Interviewer: The target is the ribosomal protein S18 acetylase RimI from Wenxinia, or possibly one domain of it: MTSAPRIRPATVADLPAIVRLNVESWRATYRPILPAAFFGARVEEMLAAKWARLPDPGFILLAGDGDRPDGFLAQARGRGTRGGLDLPQPFISAFHVRPDRKGRGIGRALFAALVRRLRDAGEDGVWLEVADGNPGARAAYAALGGTEIAPFDDAIDGHALAARRVIWRWRKKSAENAPGSLDLPPRKP

The starting design is an 88-residue minibinder: MEPGKTRILKNPEKNISIAVSAFEDEDGKINYLVMLIGGNGRAEIVFVRDEKLKEELKKILEIKDPKERFEKALELFEKVKELQEKKR

How does it sit?

Designer: Every structure and binding effect here is inferred by computation, not observed. The binder lays its strands against a largely helical face of the target. Its Leu33, Met35 and Ile37 cover a nonpolar patch made of target Val12, Leu15, Pro16 and Val19. Target Arg20 hydrogen-bonds to binder Ser21, Thr6 and the Gly4 backbone, and lies against binder Phe23. Binder Phe47 and Arg49 meet target Glu44 and Glu45, while binder Glu26 pairs with target Arg31.

Interviewer: Does binding survive Phe47→His in the binder intact?

Designer: No, it is predicted to weaken sharply. Phe47, on the fourth strand, rests against target Glu44, Glu45 and Ala48. With histidine, the binder has no reliable placement, so there are no new contacts to compare. A smaller, more polar ring probably covers the alanine and the glutamates' carbon stems less well.

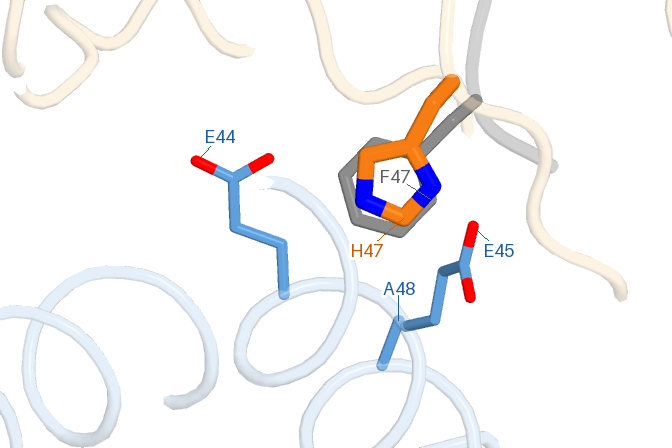
Binder Phe47→His beside target Glu44, Glu45 and Ala48, with the old side chain gray, the new one orange and target residues blue. The close-ups each come from a single predicted structure, whose polar contacts are dashed; the text goes by what most predictions agree on, which may be fewer bonds.

Interviewer: Does Ala22→Pro give the target a stronger partner than the starting design?

Designer: Yes, a stronger one by prediction. Ala22, on the second strand, only grazes target Arg20. With proline, the backbone there hydrogen-bonds to that arginine, while binder Gly4 and Thr6 lose their bonds to it. Proline may hold the backbone in a suitable shape for accepting the bond. This mutant becomes the incumbent, the design that carries forward.

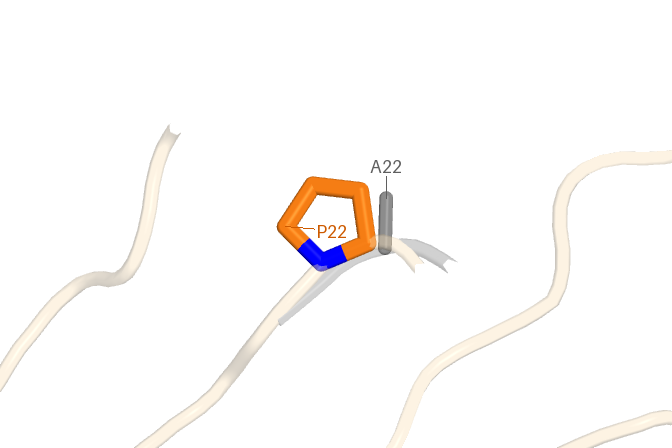
Binder Ala22→Pro, with no target residue near enough to draw.

Interviewer: After Phe23→Tyr, Glu24→Asp and Asp25→Glu together, does the binder hold the target more or less avidly?

Designer: Far less avidly, the prediction suggests. In the incumbent, Phe23 nestles among target Val19, Arg20, Val23 and Glu44, while the two acidic residues following it on the strand just brush target Arg27 and Glu44. The mutant cannot be placed with confidence. An added hydroxyl might suit that partly nonpolar site poorly, but no edit can be blamed individually.

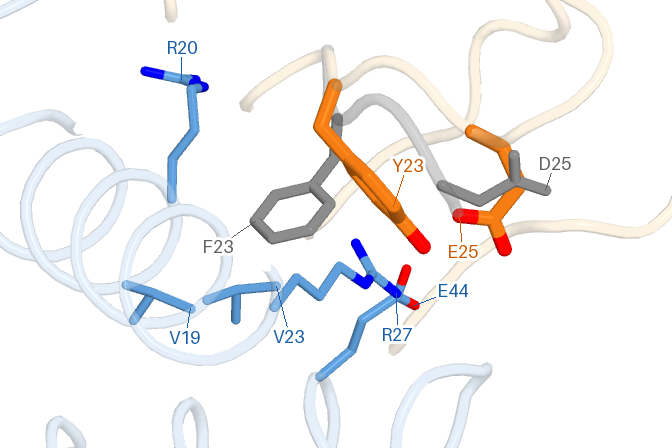
Binder Phe23→Tyr and Asp25→Glu, laid onto the earlier design's pose, with target Val19, Arg20, Val23, Arg27 and Glu44.

Interviewer: Does binding come through Arg42→Tyr intact?

Designer: Yes, intact in the prediction. Arg42, on the fourth strand, sits close to the like charge of target Arg53. Tyrosine removes that pairing, leans on Arg53 and hydrogen-bonds to it. That sounds favorable, and the contacts don't explain why no gain follows. The incumbent keeps Arg42.

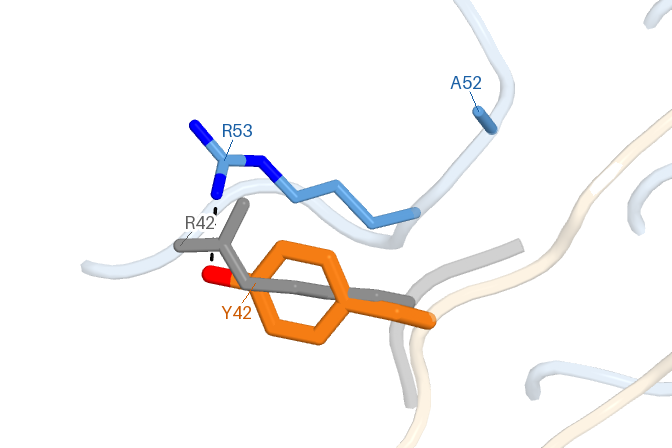
Binder Arg42→Tyr with target Ala52 and Arg53.

Interviewer: Would Lys5→Tyr make a stronger partner than the incumbent?

Designer: No, a computationally equivalent one. Lys5, in the loop near the binder's N-terminus, hardly reaches target Asp67, whereas tyrosine lies against it. A ring beside a charged loop residue apparently adds little, and Lys5 stays.

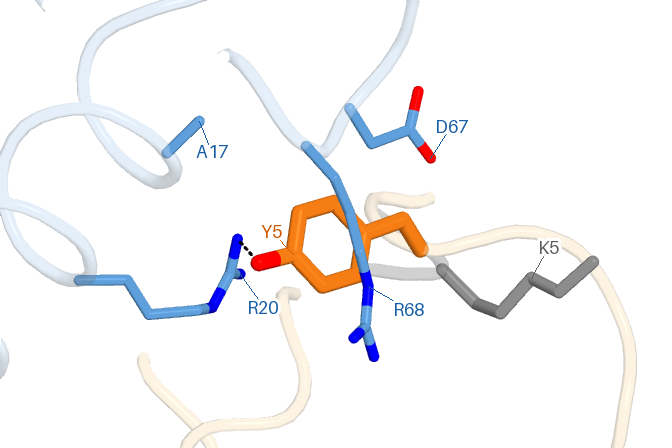
Binder Lys5→Tyr with target Ala17, Arg20, Asp67 and Arg68.

Interviewer: With Phe47→Arg, is binding more or less avid?

Designer: Much less avid, as modelled. Arginine keeps phenylalanine's contacts with target Glu44, Glu45 and Ala48 and forms salt bridges to both glutamates. But binder Arg49 loses its bridge to Glu45, so the arginines may be competing. Taken with the histidine mutant, this suggests the site wants a broad nonpolar ring, despite the acids around it.

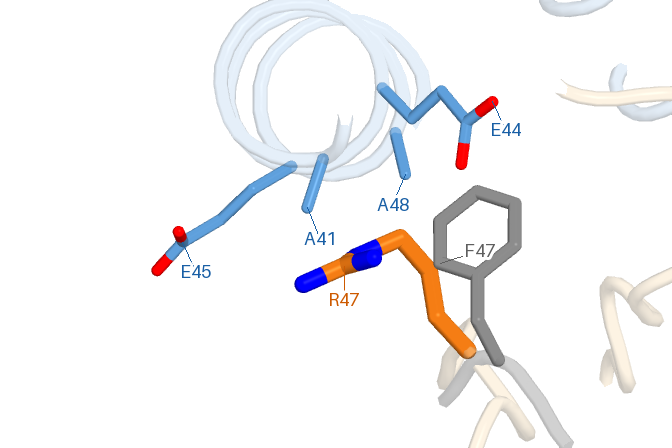
Binder Phe47→Arg with target Ala41, Glu44, Glu45 and Ala48.

Interviewer: Does binding withstand Glu26→Arg?

Designer: Yes, predicted binding is about the same. This loop glutamate pairs with target Arg31 and touches target Phe39. Arginine gives up the salt bridge, keeps the Phe39 contact and hydrogen-bonds to the backbone of target Ala36. One polar interaction seems to substitute for another. The incumbent retains Glu26.

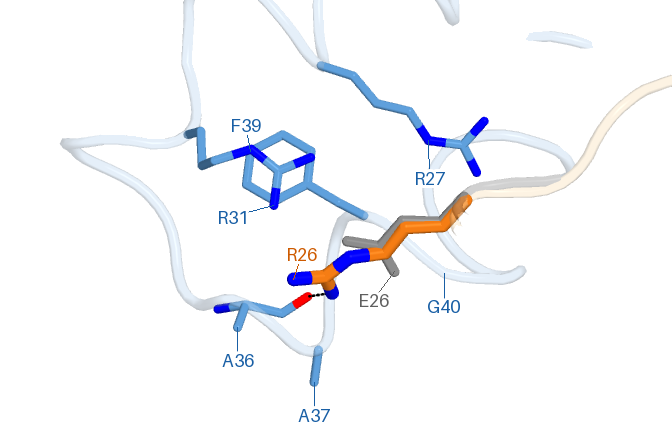
Binder Glu26→Arg with target Arg27, Arg31, Ala36, Ala37, Phe39 and Gly40.

Interviewer: Does the target get a stronger partner from Arg49→Tyr?

Designer: No, a far weaker one is predicted. From its loop, Arg49 forms salt bridges with target Glu44 and Glu45. Tyrosine rests on target Ala41 and hydrogen-bonds to Glu44, and binder Glu26 gains contact with target Arg27. Those contacts seem a poor replacement for a positive charge facing the acidic pair.

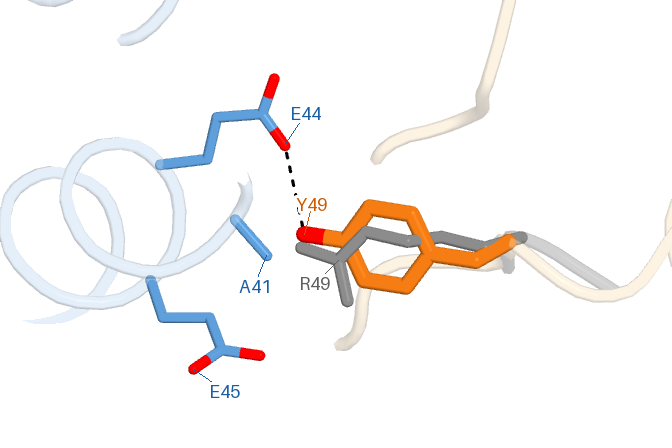
Binder Arg49→Tyr with target Ala41, Glu44 and Glu45.

Interviewer: After Ser21→Asn, does the binder bind more or less avidly?

Designer: Far less avidly, going by the computation. Ser21, on the second strand, hydrogen-bonds to target Arg20. Asparagine loses that bond and presses against target Pro16 instead. It is polar too, so the likely problem is geometry: serine's short hydroxyl fits where a longer amide does not.

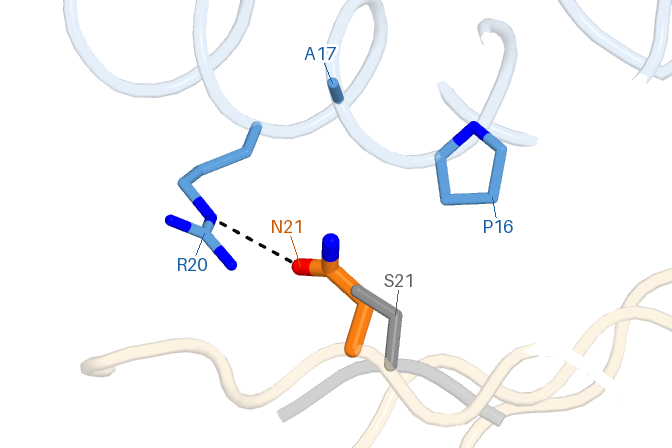
Binder Ser21→Asn with target Pro16, Ala17 and Arg20.

Interviewer: Is binding still intact with Glu26→Trp?

Designer: No, it is expected to weaken. Tryptophan spreads across target Arg27, Arg31 and Phe39, but the salt bridge to Arg31 goes. The arginine mutant loses that bridge too without a predicted cost, so the difference may be that tryptophan offers no replacement polar bond.

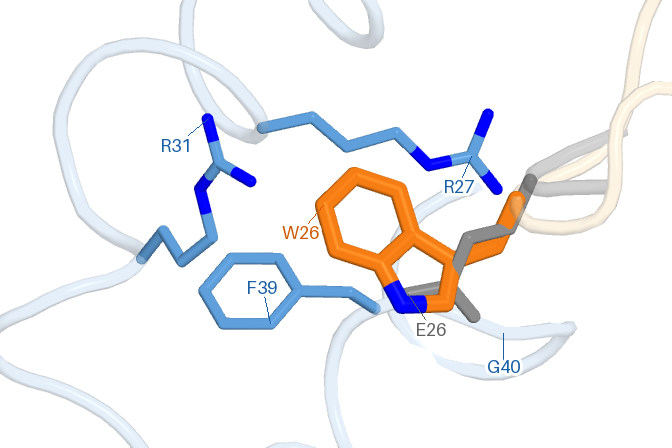
Binder Glu26→Trp with target Arg27, Arg31, Phe39 and Gly40.

Interviewer: Do Pro3→Leu, Gly4→Tyr and Asp27→Asn together make a stronger partner than the incumbent?

Designer: Yes, a stronger predicted partner, and the new incumbent. Gly4 only skims target Arg20 and Asp67, whereas Tyr4 lies against target Arg20 and Arg68 and hydrogen-bonds to Arg68. Pro3 grazes Arg68, but Leu3 makes no lasting contact, nor does either residue at binder position 27. Binder Glu26 also leaves target Phe39, gains a salt bridge to Arg27 and nears the like-charged Glu44. Aromatic rings pair well with arginines, so Tyr4 is a plausible contributor, but these loop edits arrive together and share the credit.

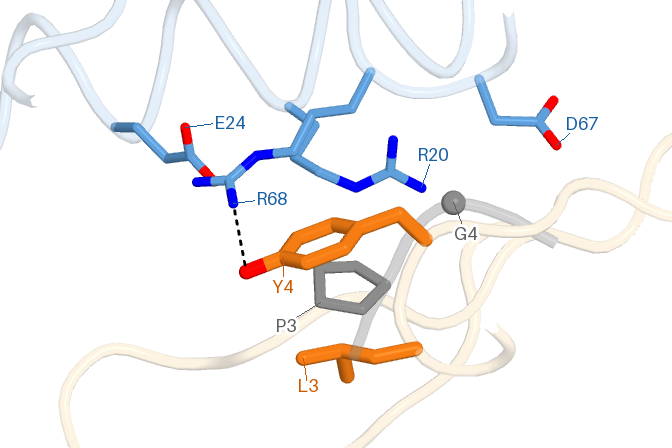
Binder Gly4→Tyr and Pro3→Leu with target Arg20, Glu24, Asp67 and Arg68.

Interviewer: Does Leu53→Gln make binding more or less avid?

Designer: Apparently neither; computed binding looks unchanged. This position is in the binder's first helix, and neither side chain keeps contact with the target, which probably explains the indifference. Leu53 stays.

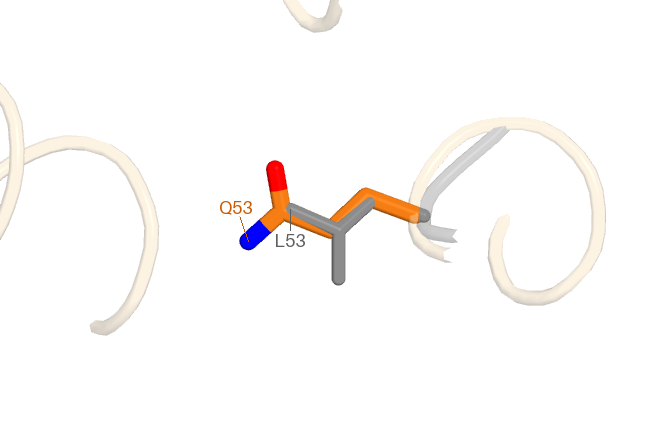
Binder Leu53→Gln, with no target residue within drawing range.

Interviewer: Does binding survive Arg49→Gln?

Designer: Not intact; it weakens in the prediction. Arg49 rests on target Ala41 and bridges to Glu44 and Glu45, while glutamine scarcely reaches Glu44. Binder Phe47 also loses contact with target Glu45. Both neutral replacements fare worse than arginine, which points to the charge as important.

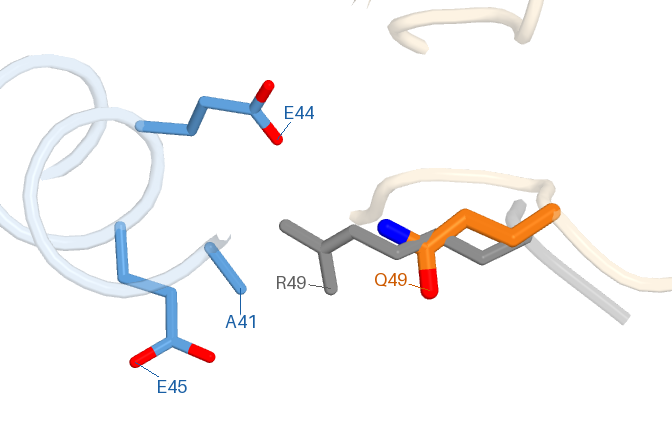
Binder Arg49→Gln with target Ala41, Glu44 and Glu45.

Interviewer: Is the target offered a stronger partner by Leu3→Pro, Glu26→Asp and Gly41→Asn combined?

Designer: No, an equivalent one, as computed. Neither residue at binder position 3 holds a contact. Glu26 pairs with target Arg27 and touches Gly40, close to Glu44; the shorter aspartate bridges to both Arg27 and Arg31 and avoids that like charge. On the fourth strand, Gly41 grazes target Val12, while asparagine contacts target Val12 and Leu54, with a backbone-to-backbone hydrogen bond to Leu54. The contacts don't explain the lack of gain, and the edits could offset one another. None is kept.

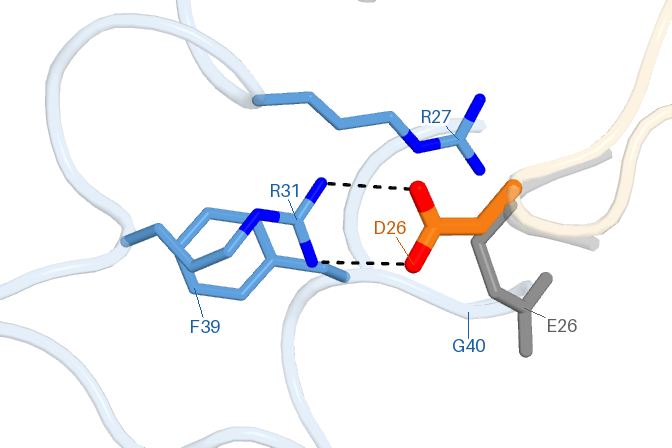
Binder Glu26→Asp with target Arg27, Arg31, Phe39 and Gly40.

Interviewer: After Ile45→Pro, does the binder bind more or less avidly?

Designer: More avidly, the modelling suggests, so this mutant becomes the incumbent. Both side chains rest on target Ala48 from the fourth strand. The new contacts are elsewhere: binder Lys5 settles against target Asp67, and binder Thr6 against target Pro16. Proline may subtly change how the sheet sits, though the local contacts don't account for the gain.

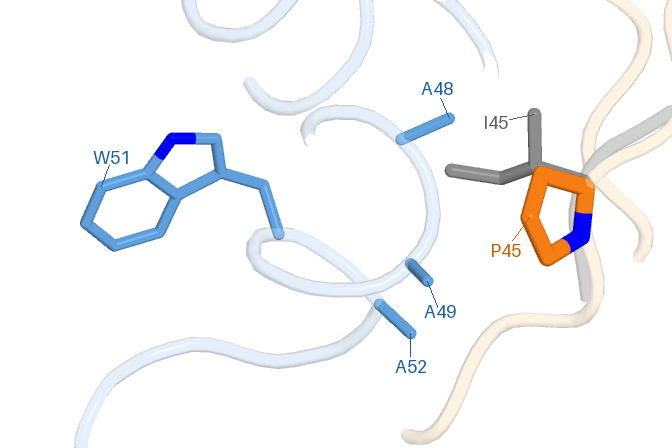
Binder Ile45→Pro with target Ala48, Ala49, Trp51 and Ala52.

Interviewer: Which design is best overall?

Designer: That last one, carrying Pro3→Leu, Gly4→Tyr, Ala22→Pro, Asp27→Asn and Ile45→Pro. It is predicted to bind far better than the start, with a confidently modelled interface. Its sequence is: MELYKTRILKNPEKNISIAVSPFEDENGKINYLVMLIGGNGRAEPVFVRDEKLKEELKKILEIKDPKERFEKALELFEKVKELQEKKR

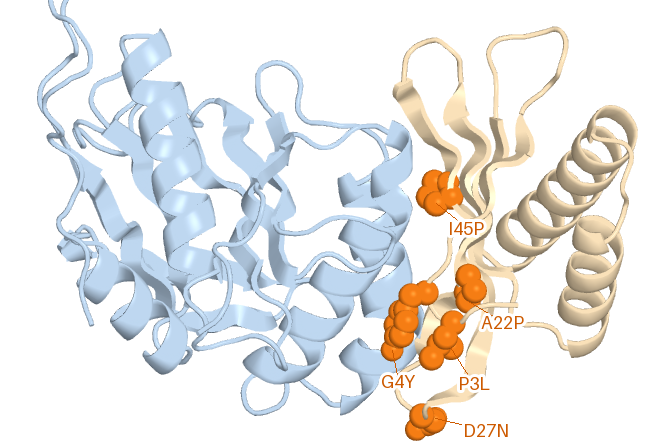
The final complex, with the target pale blue, the binder pale orange and side chains that differ from the start as orange spheres.

Interviewer: So what does this target want from a binder?

Designer: The predictions favor a nonpolar ring at binder position 47 over target Ala48 and the stems of Glu44 and Glu45, with Arg49 supplying the charge for those glutamates. Around target Arg20, they favor binder Ser21's small hydroxyl and Pro22's backbone bond, with Phe23 and Tyr4 alongside, though those two are only changed within groups. Proline is also favored at binder position 45. Binder Leu33, Met35 and Ile37 cover the nonpolar patch from start to finish, but are never varied. Binder position 26 accepts either charge, and tyrosine at 5 or 42 makes little difference.

The predictions argue against histidine or arginine at binder position 47, neutral replacements at 49, asparagine at 21, tryptophan at 26, and the combined edits at 23 to 25. They reward keeping the well-placed polar bonds more reliably than simply adding contact.